The surface covered by the binder was a patchwork of strands and loops on a RES domain-containing protein from Corallococcus, where aromatic side chains lay among prolines and charged groups. All structures and binding effects described here were evaluated in silico, and none was measured.

Target sequence, possibly one domain of the protein: MRFYQLQRPAPSTPRHWNGSLSAEHAWSLPGVECPTCHETWSGQFALPSVDLSSLSERDLLVEPRVETHAEYARLASHVQPFLPAGLSPEPGMQFGPLRGTARGAFGPLSTRYGWEVLVTQEALRHLQTVGIRGLVPVRAELQGLDAGVVLYELEPPLRGLLHRDDVLTGPRCPTCGWYEVRIAPEPSLDGDALPHDVDIFRPENGTTFTFANERFVEAIEALGPSDVMFREAGVVPESRTGSIH

Starting minibinder, 65 residues: MFTEEELEKIVKRIPYFAKHSHENIIREFRKYLLENDDVVEELIEYLEEKGLDDDKEELREFIDR

On the target, the strands contributed residues such as E24, T40, W41 and V66, and the loops supplied R8, Q44, P64, Y113, W115 and W178. The starting design, which the model could not place reliably, served as the first lead. Each variant was made from the current lead and compared with it. Substitutions always refer to the binder.

## Variant 1: F2Y, E23R, N36L

The F2Y/E23R/N36L variant was predicted to bind less strongly than the starting design. It added a hydroxyl near the N-terminus, reversed a charge in helix 2 and made a polar loop residue hydrophobic. Neither design had a dependable position on the target, so no contact could explain the decline.

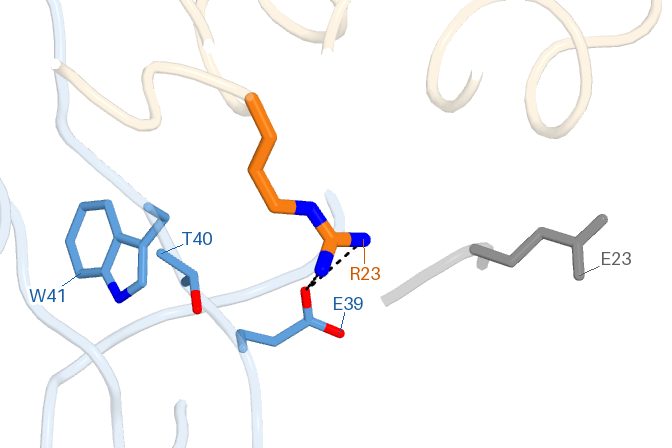
E23R near target E39, T40 and W41, with the old binder laid onto the new pose, the old side chain in gray, the new one in orange and target residues in blue. Here and below, any dashes link polar atoms that lie close in one sampled model; the text follows the consensus of the predictions, so the two can differ.

## Variant 2: K9I, I25L

By the model's reckoning, the K9I/I25L variant was a weaker binder than the current lead. K9I replaced a positive charge in helix 1 with a branched hydrocarbon, and I25L moved the branch point of a helix 2 side chain. The binding mode remained unresolved, and both were dropped.

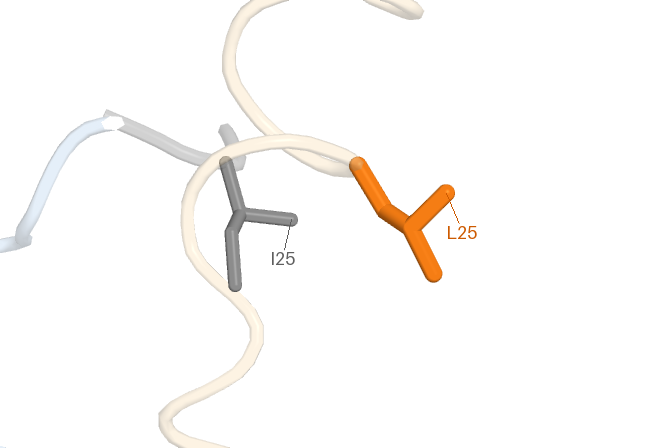
I25L, with the old binder laid onto the new pose and no target residue close enough to draw.

## Variant 3: F17T, H20G

Incorporating F17T and H20G was expected to reduce affinity. Each removed a ring, one from helix 1 and one from the following loop. Smaller side chains offer less surface to bury, which may have mattered, but there was no reliable complex in which to check this. The lead was unchanged.

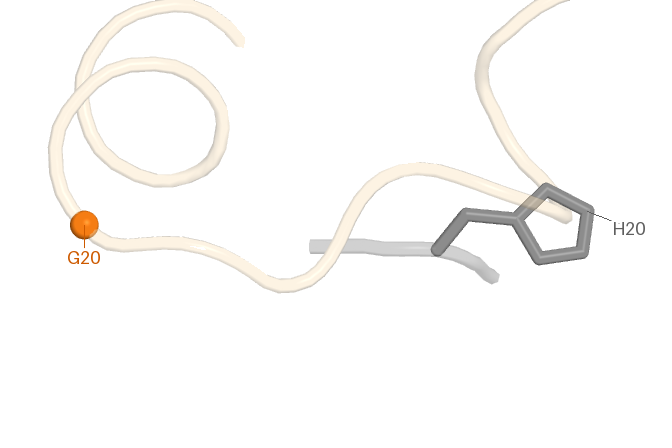
H20G, with the old binder laid onto the new pose and no target residue within drawing range.

## Variant 4: H20Y, F29W, E35M

With H20Y, F29W and E35M, the binder was predicted to bind the target worse. Rings grew in the loop and in helix 2, and a negative charge disappeared from the end of that helix. The placement was still uncertain, and the loss could not be assigned to any one substitution. The set was discarded.

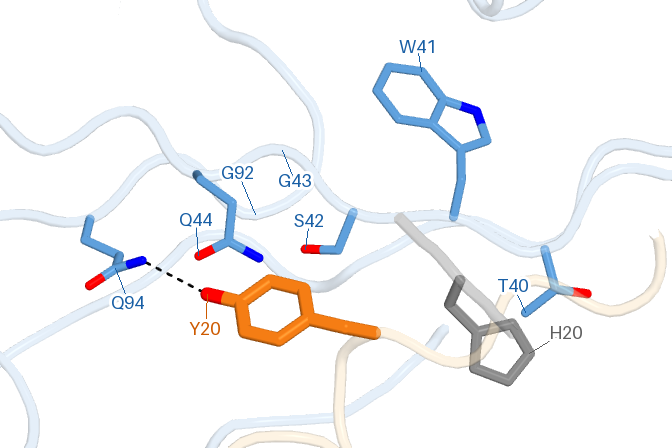
H20Y among target residues including T40, W41, S42 and Q44.

## Variant 5: S21L, R27K, F29L

The S21L/R27K/F29L variant was computed to bind less strongly than the current lead. S21L put a hydrophobic side chain in the loop. In helix 2, R27K kept the charge with fewer hydrogen-bond donors, and F29L gave up an aromatic ring. No trustworthy contacts emerged to explain the result, and nothing was kept.

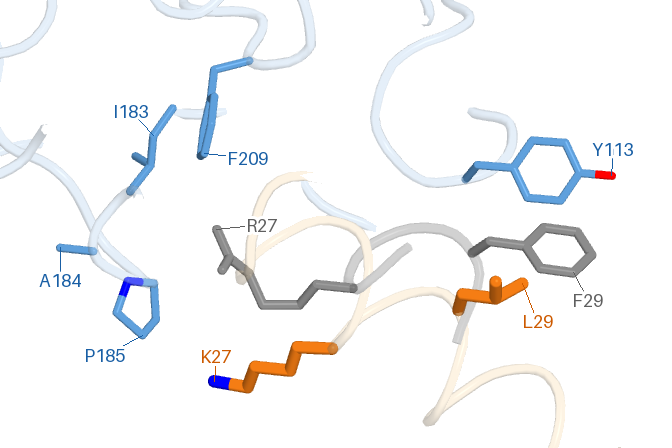
R27K and F29L with target Y113, I183, A184, P185 and F209.

## Variant 6: R13Y, K19R, S21G

The model rated the R13Y/K19R/S21G variant a weaker binder than the current lead. Helix 1 lost one positive charge and exchanged a lysine for arginine, while glycine allowed the loop more freedom. The complex stayed too uncertain to interpret, and the starting design remained the lead.

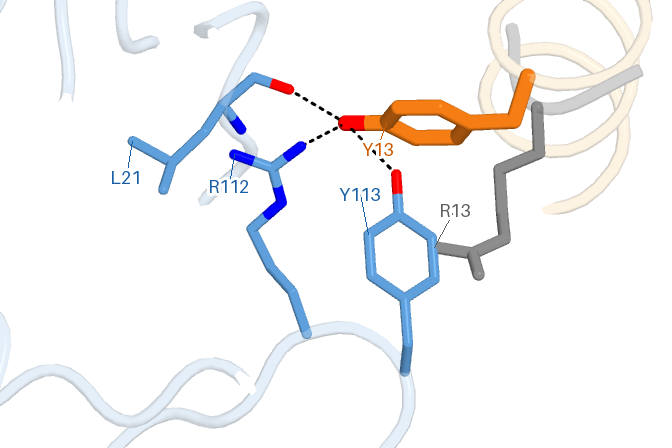
R13Y near target L21, R112 and Y113, with the old binder laid onto the new pose.

## Variant 7: F2V, E23I, Y32R

Incorporating F2V, E23I and Y32R lowered the predicted affinity. The binder lost aromatic rings at its N-terminus and in helix 2, and its net charge shifted in the positive direction. Again the model found no convincing way to dock it, leaving the cause open. The variant was set aside.

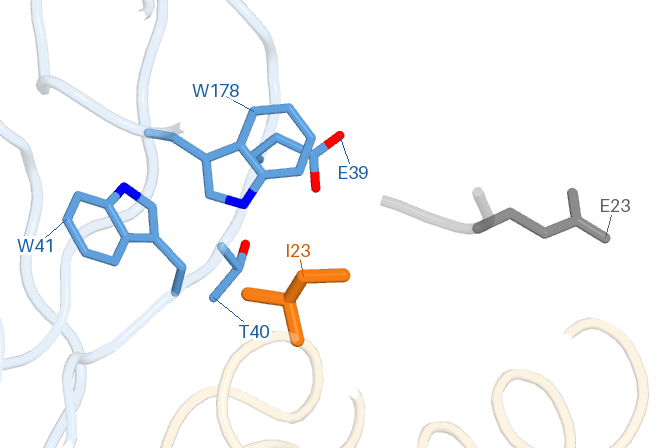
E23I near target E39, T40, W41 and W178, with the old binder laid onto the new pose.

## Variant 8: I25V, R27L, D55E

With I25V, R27L and D55E, the binder was expected to bind the target about equally well. In helix 2, one hydrophobic side chain shrank and an arginine became leucine, while an acidic side chain in helix 4 grew longer. Without a settled pose, neutral substitutions could not be told from ones that cancelled out. The lead stayed as it was.

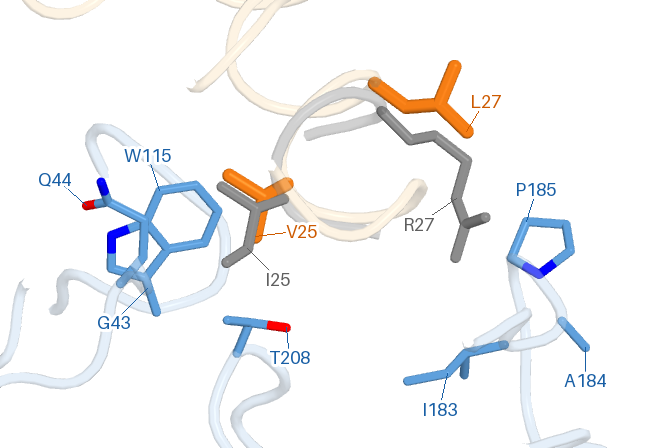
I25V and R27L with target residues including Q44, W115, I183 and P185.

## Variant 9: H20Y, I25V, N36E

The H20Y/I25V/N36E variant was predicted to bind more strongly and became the current lead. For the first time, the model placed the binder with confidence. In the loop after helix 1, Y20 lay against target T40, W41 and V66, and its backbone hydrogen-bonded to that of target S42. V25 in helix 2 nestled against target Q44 and W115, and E36, in the loop beyond, formed a salt bridge with target R8.

Each pairing made chemical sense: a broad ring on a largely nonpolar patch, a compact hydrocarbon beside a tryptophan, and an acid opposite an arginine. However, H20Y and I25V had each appeared earlier without a gain, so the benefit could be credited only to the combination.

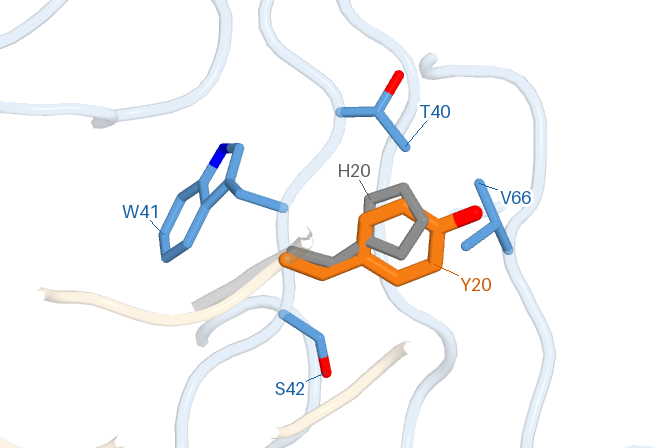
H20Y with target T40, W41, S42 and V66.

## Variant 10: Y16F, H22G, E23Q

By the model's reckoning, the Y16F/H22G/E23Q variant was a far weaker binder than the current lead, and its pose was no longer reliable. In the lead, Y16 of helix 1 had rested on target S42, P64 and R65, hydrogen-bonding to the backbone of the latter two. The loop residue H22 had touched target W41, W178, Y179 and V181 and hydrogen-bonded to the Y179 backbone. E23 had only grazed target R182.

Glycine could supply neither the packing nor the side-chain polarity of histidine, making H22G a plausible cause, although it was not tested alone. The variant was dropped.

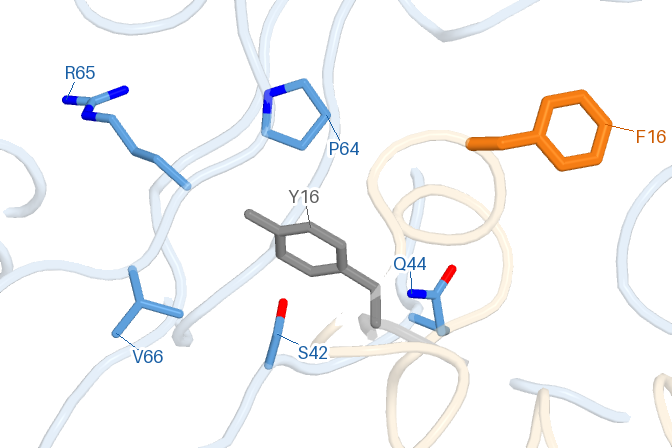
Y16F near target S42, Q44, P64, R65 and V66, with the variant laid onto the earlier design's pose.

## Variant 11: H22Y, V25W

Incorporating H22Y and V25W was expected to reduce affinity sharply. Both enlarged side chains that already met the target, H22 beside W178 and Y179, and V25 against Q44 and W115. The model lost its hold on the binding mode. Crowding was a reasonable inference, and tyrosine may also have been unable to reproduce the histidine's hydrogen bond. Neither substitution was retained.

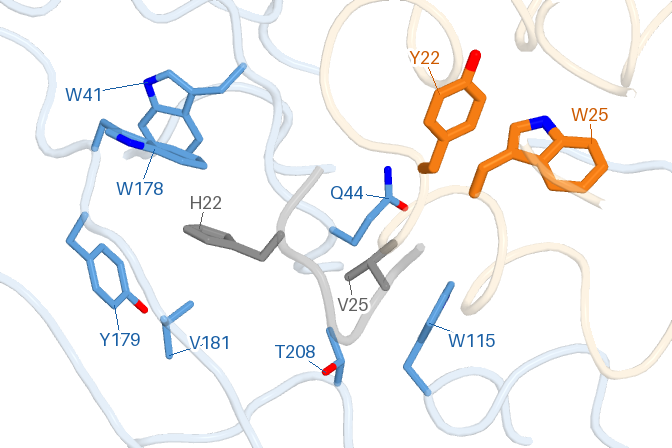
H22Y and V25W near target residues including Q44, W115, W178 and Y179, with the variant laid onto the earlier design's pose.

## Variant 12: Y16F, V39L

With Y16F and V39L, the binder was predicted to bind the target far better, and this became the current lead. F16 kept the tyrosine's contacts with target S42, P64 and R65 but lost the hydrogen bonds to the target backbone. Position 39, in helix 3, had no consistent contact with the target as either valine or leucine.

The hydroxyl at position 16 was therefore dispensable in this design, which pointed to H22G or E23Q in variant 10. A plain ring may have been easier to bury against proline, or L39 may have steadied the binder's fold. The contacts did not distinguish these possibilities.

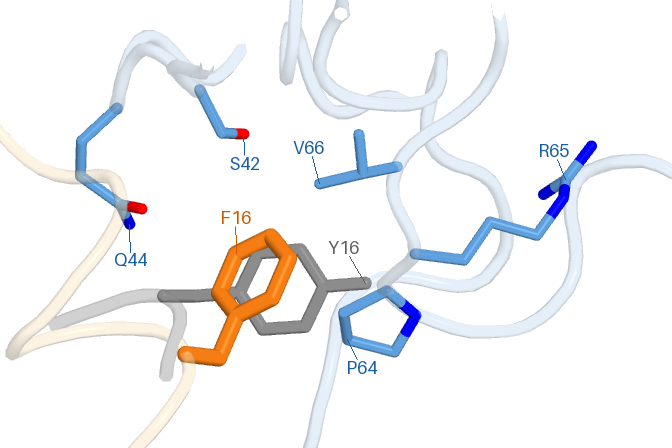
Y16F with target S42, Q44, P64, R65 and V66.

## Variant 13: I14V, I26R, E57Q

The I14V/I26R/E57Q variant was computed to bind more strongly and took over as the current lead. None of these positions, in helices 1, 2 and 4 respectively, made lasting contact with the target before or after.

The differences appeared elsewhere. Binder R13 gained contact with target P64 and no longer sat close to the like charge of target R112. F16 reached target V66 and gained a backbone hydrogen bond with target Q44. Meanwhile, binder H22 lost touch with target W41, as did binder F29 with target Y113. A small reseating that eased charge repulsion could have accounted for the gain, though the substitution responsible was unknown.

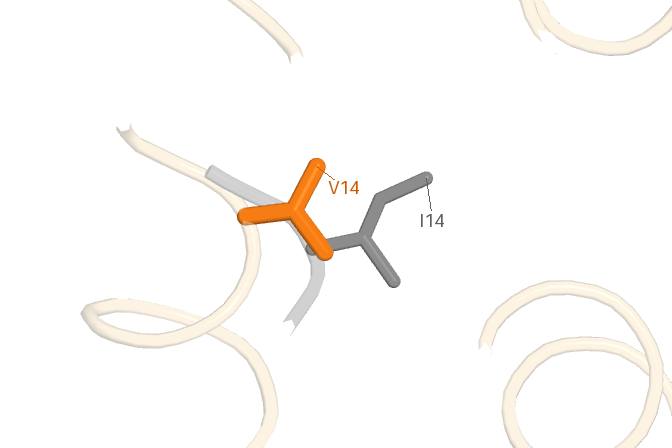
I14V, with no target residue near enough to be drawn.

## Variant 14: F16W, F17Q, E36H

The model judged the F16W/F17Q/E36H variant a much weaker binder than the current lead. W16 kept the phenylalanine's packing partners and added target G31, but the backbone hydrogen bond with target Q44 was lost. F17 had lain against target Q44, Y113 and W115, whereas Q17 only brushed Q44. E36, which in this lead hydrogen-bonded to target S20, gave way to a histidine that scarcely reached target R8.

Binder H22 and F29 recovered their earlier contacts, while binder R13 left target P64. Replacing the ring at position 17 with a polar amide beside target aromatics seemed the likeliest cost, though it was not isolated. The lead was retained.

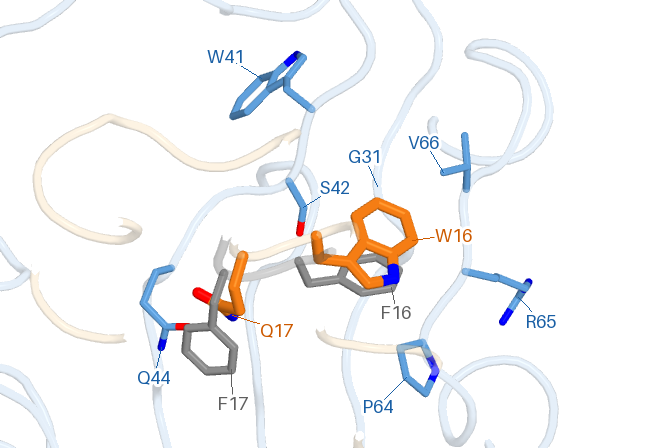
F16W and F17Q with target residues including G31, S42, Q44, P64 and V66.

## Variant 15: V25L, E35Y, E36N

Incorporating V25L, E35Y and E36N caused a large drop in predicted affinity and left the placement uncertain. In the lead, E35 at the end of helix 2 had formed a salt bridge with target R8 and leaned on target P11, while E36 bonded to target S20. The variant removed both negative charges, plausibly loosening this end of the interface. Leucine may also have fitted less well than valine against target Q44 and W115. The set was rejected.

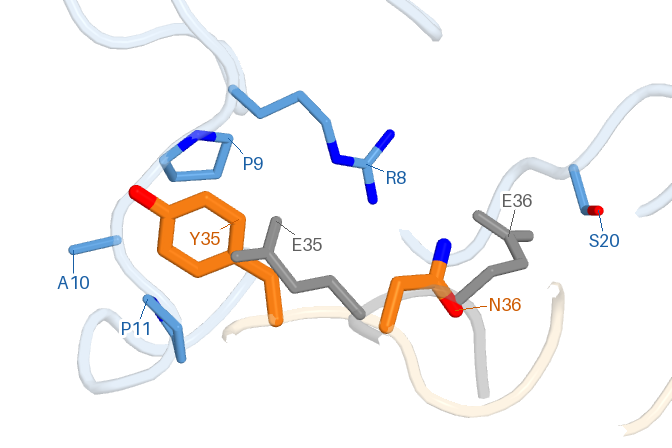
E35Y and E36N near target R8, P9, A10, P11 and S20, with the variant laid onto the earlier design's pose.

## Variant 16: R13Y, Y20H, R27Y

With R13Y, Y20H and R27Y, the binder was expected to bind the target far worse. Y13 still touched target E24 and P64 but could not keep the arginine's salt bridge with E24. H20 preserved the contacts with target T40, W41 and S42 and added a hydrogen bond to the T40 backbone, yet no longer reached V66. R27 had hydrogen-bonded to the backbone of target I183 and rested on P185, whereas Y27 found no stable partner.

Binder F29 regained target Y113, and F16 lost its backbone hydrogen bond with target Q44. The lost arginine interactions and the smaller ring at position 20 could all have contributed. Nothing was carried forward.

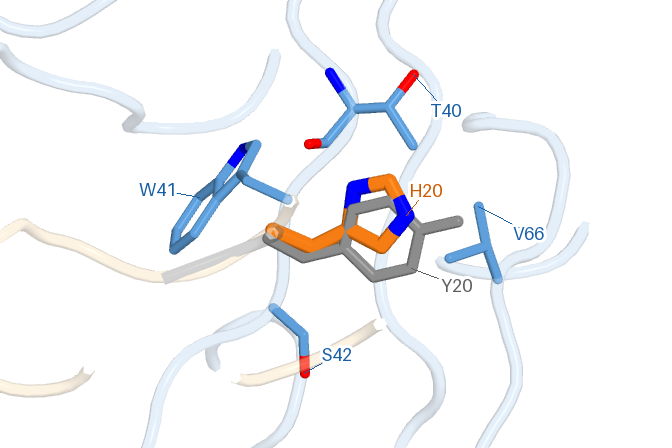
Y20H with target T40, W41, S42 and V66.

## The final design

Variant 13 was the best design overall, carrying I14V, Y16F, H20Y, I25V, I26R, N36E, V39L and E57Q. It had a confidently modelled interface and was predicted to bind far better than the start.

Final sequence: MFTEEELEKIVKRVPFFAKYSHENVRREFRKYLLEEDDLVEELIEYLEEKGLDDDKQELREFIDR

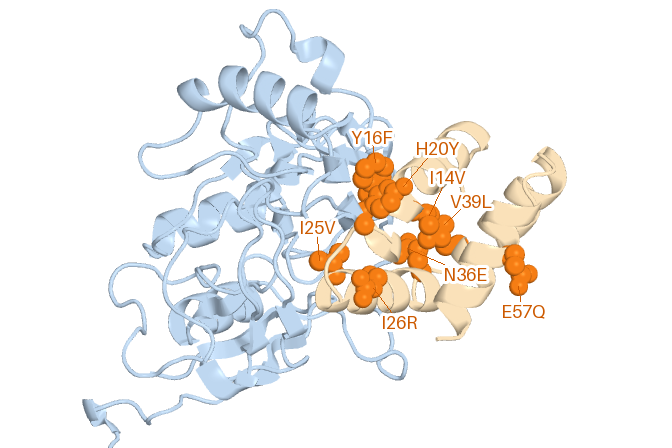
The whole final complex, with the target in pale blue, the binder in pale orange and side chains that differ from the start as orange spheres.

## What this target wants

The predictions favored a cluster of rings at the end of the binder's first helix and in the following loop: F16 against target P64, R65 and V66, F17 against Y113 and W115, and Y20 across T40, W41 and V66. Beside them, they favored histidine at binder position 22, packing with target W178 and V181 and bonding to the Y179 backbone, and a compact valine at position 25 against target Q44 and W115.

Around this core, they favored polar partners: binder R13 for target E24, R27 for the I183 backbone, E35 for R8 and E36 for S20. Further contacts were never varied in a well-placed design, including binder E6 with target T101 and R103, N24 with T208 and F209, E28 with W115, and Y32 with R112 and Y113.

Because substitutions always came in groups, the cautions are inferences. The predictions argued against a small polar residue at binder position 17, glycine or tyrosine at 22, extra bulk at 25, tyrosine in place of the arginines at 13 and 27, and removal of the acids at 35 and 36. Predicted affinity also rose with changes at positions that made no steady target contact, so the residues supporting the interface deserve attention too.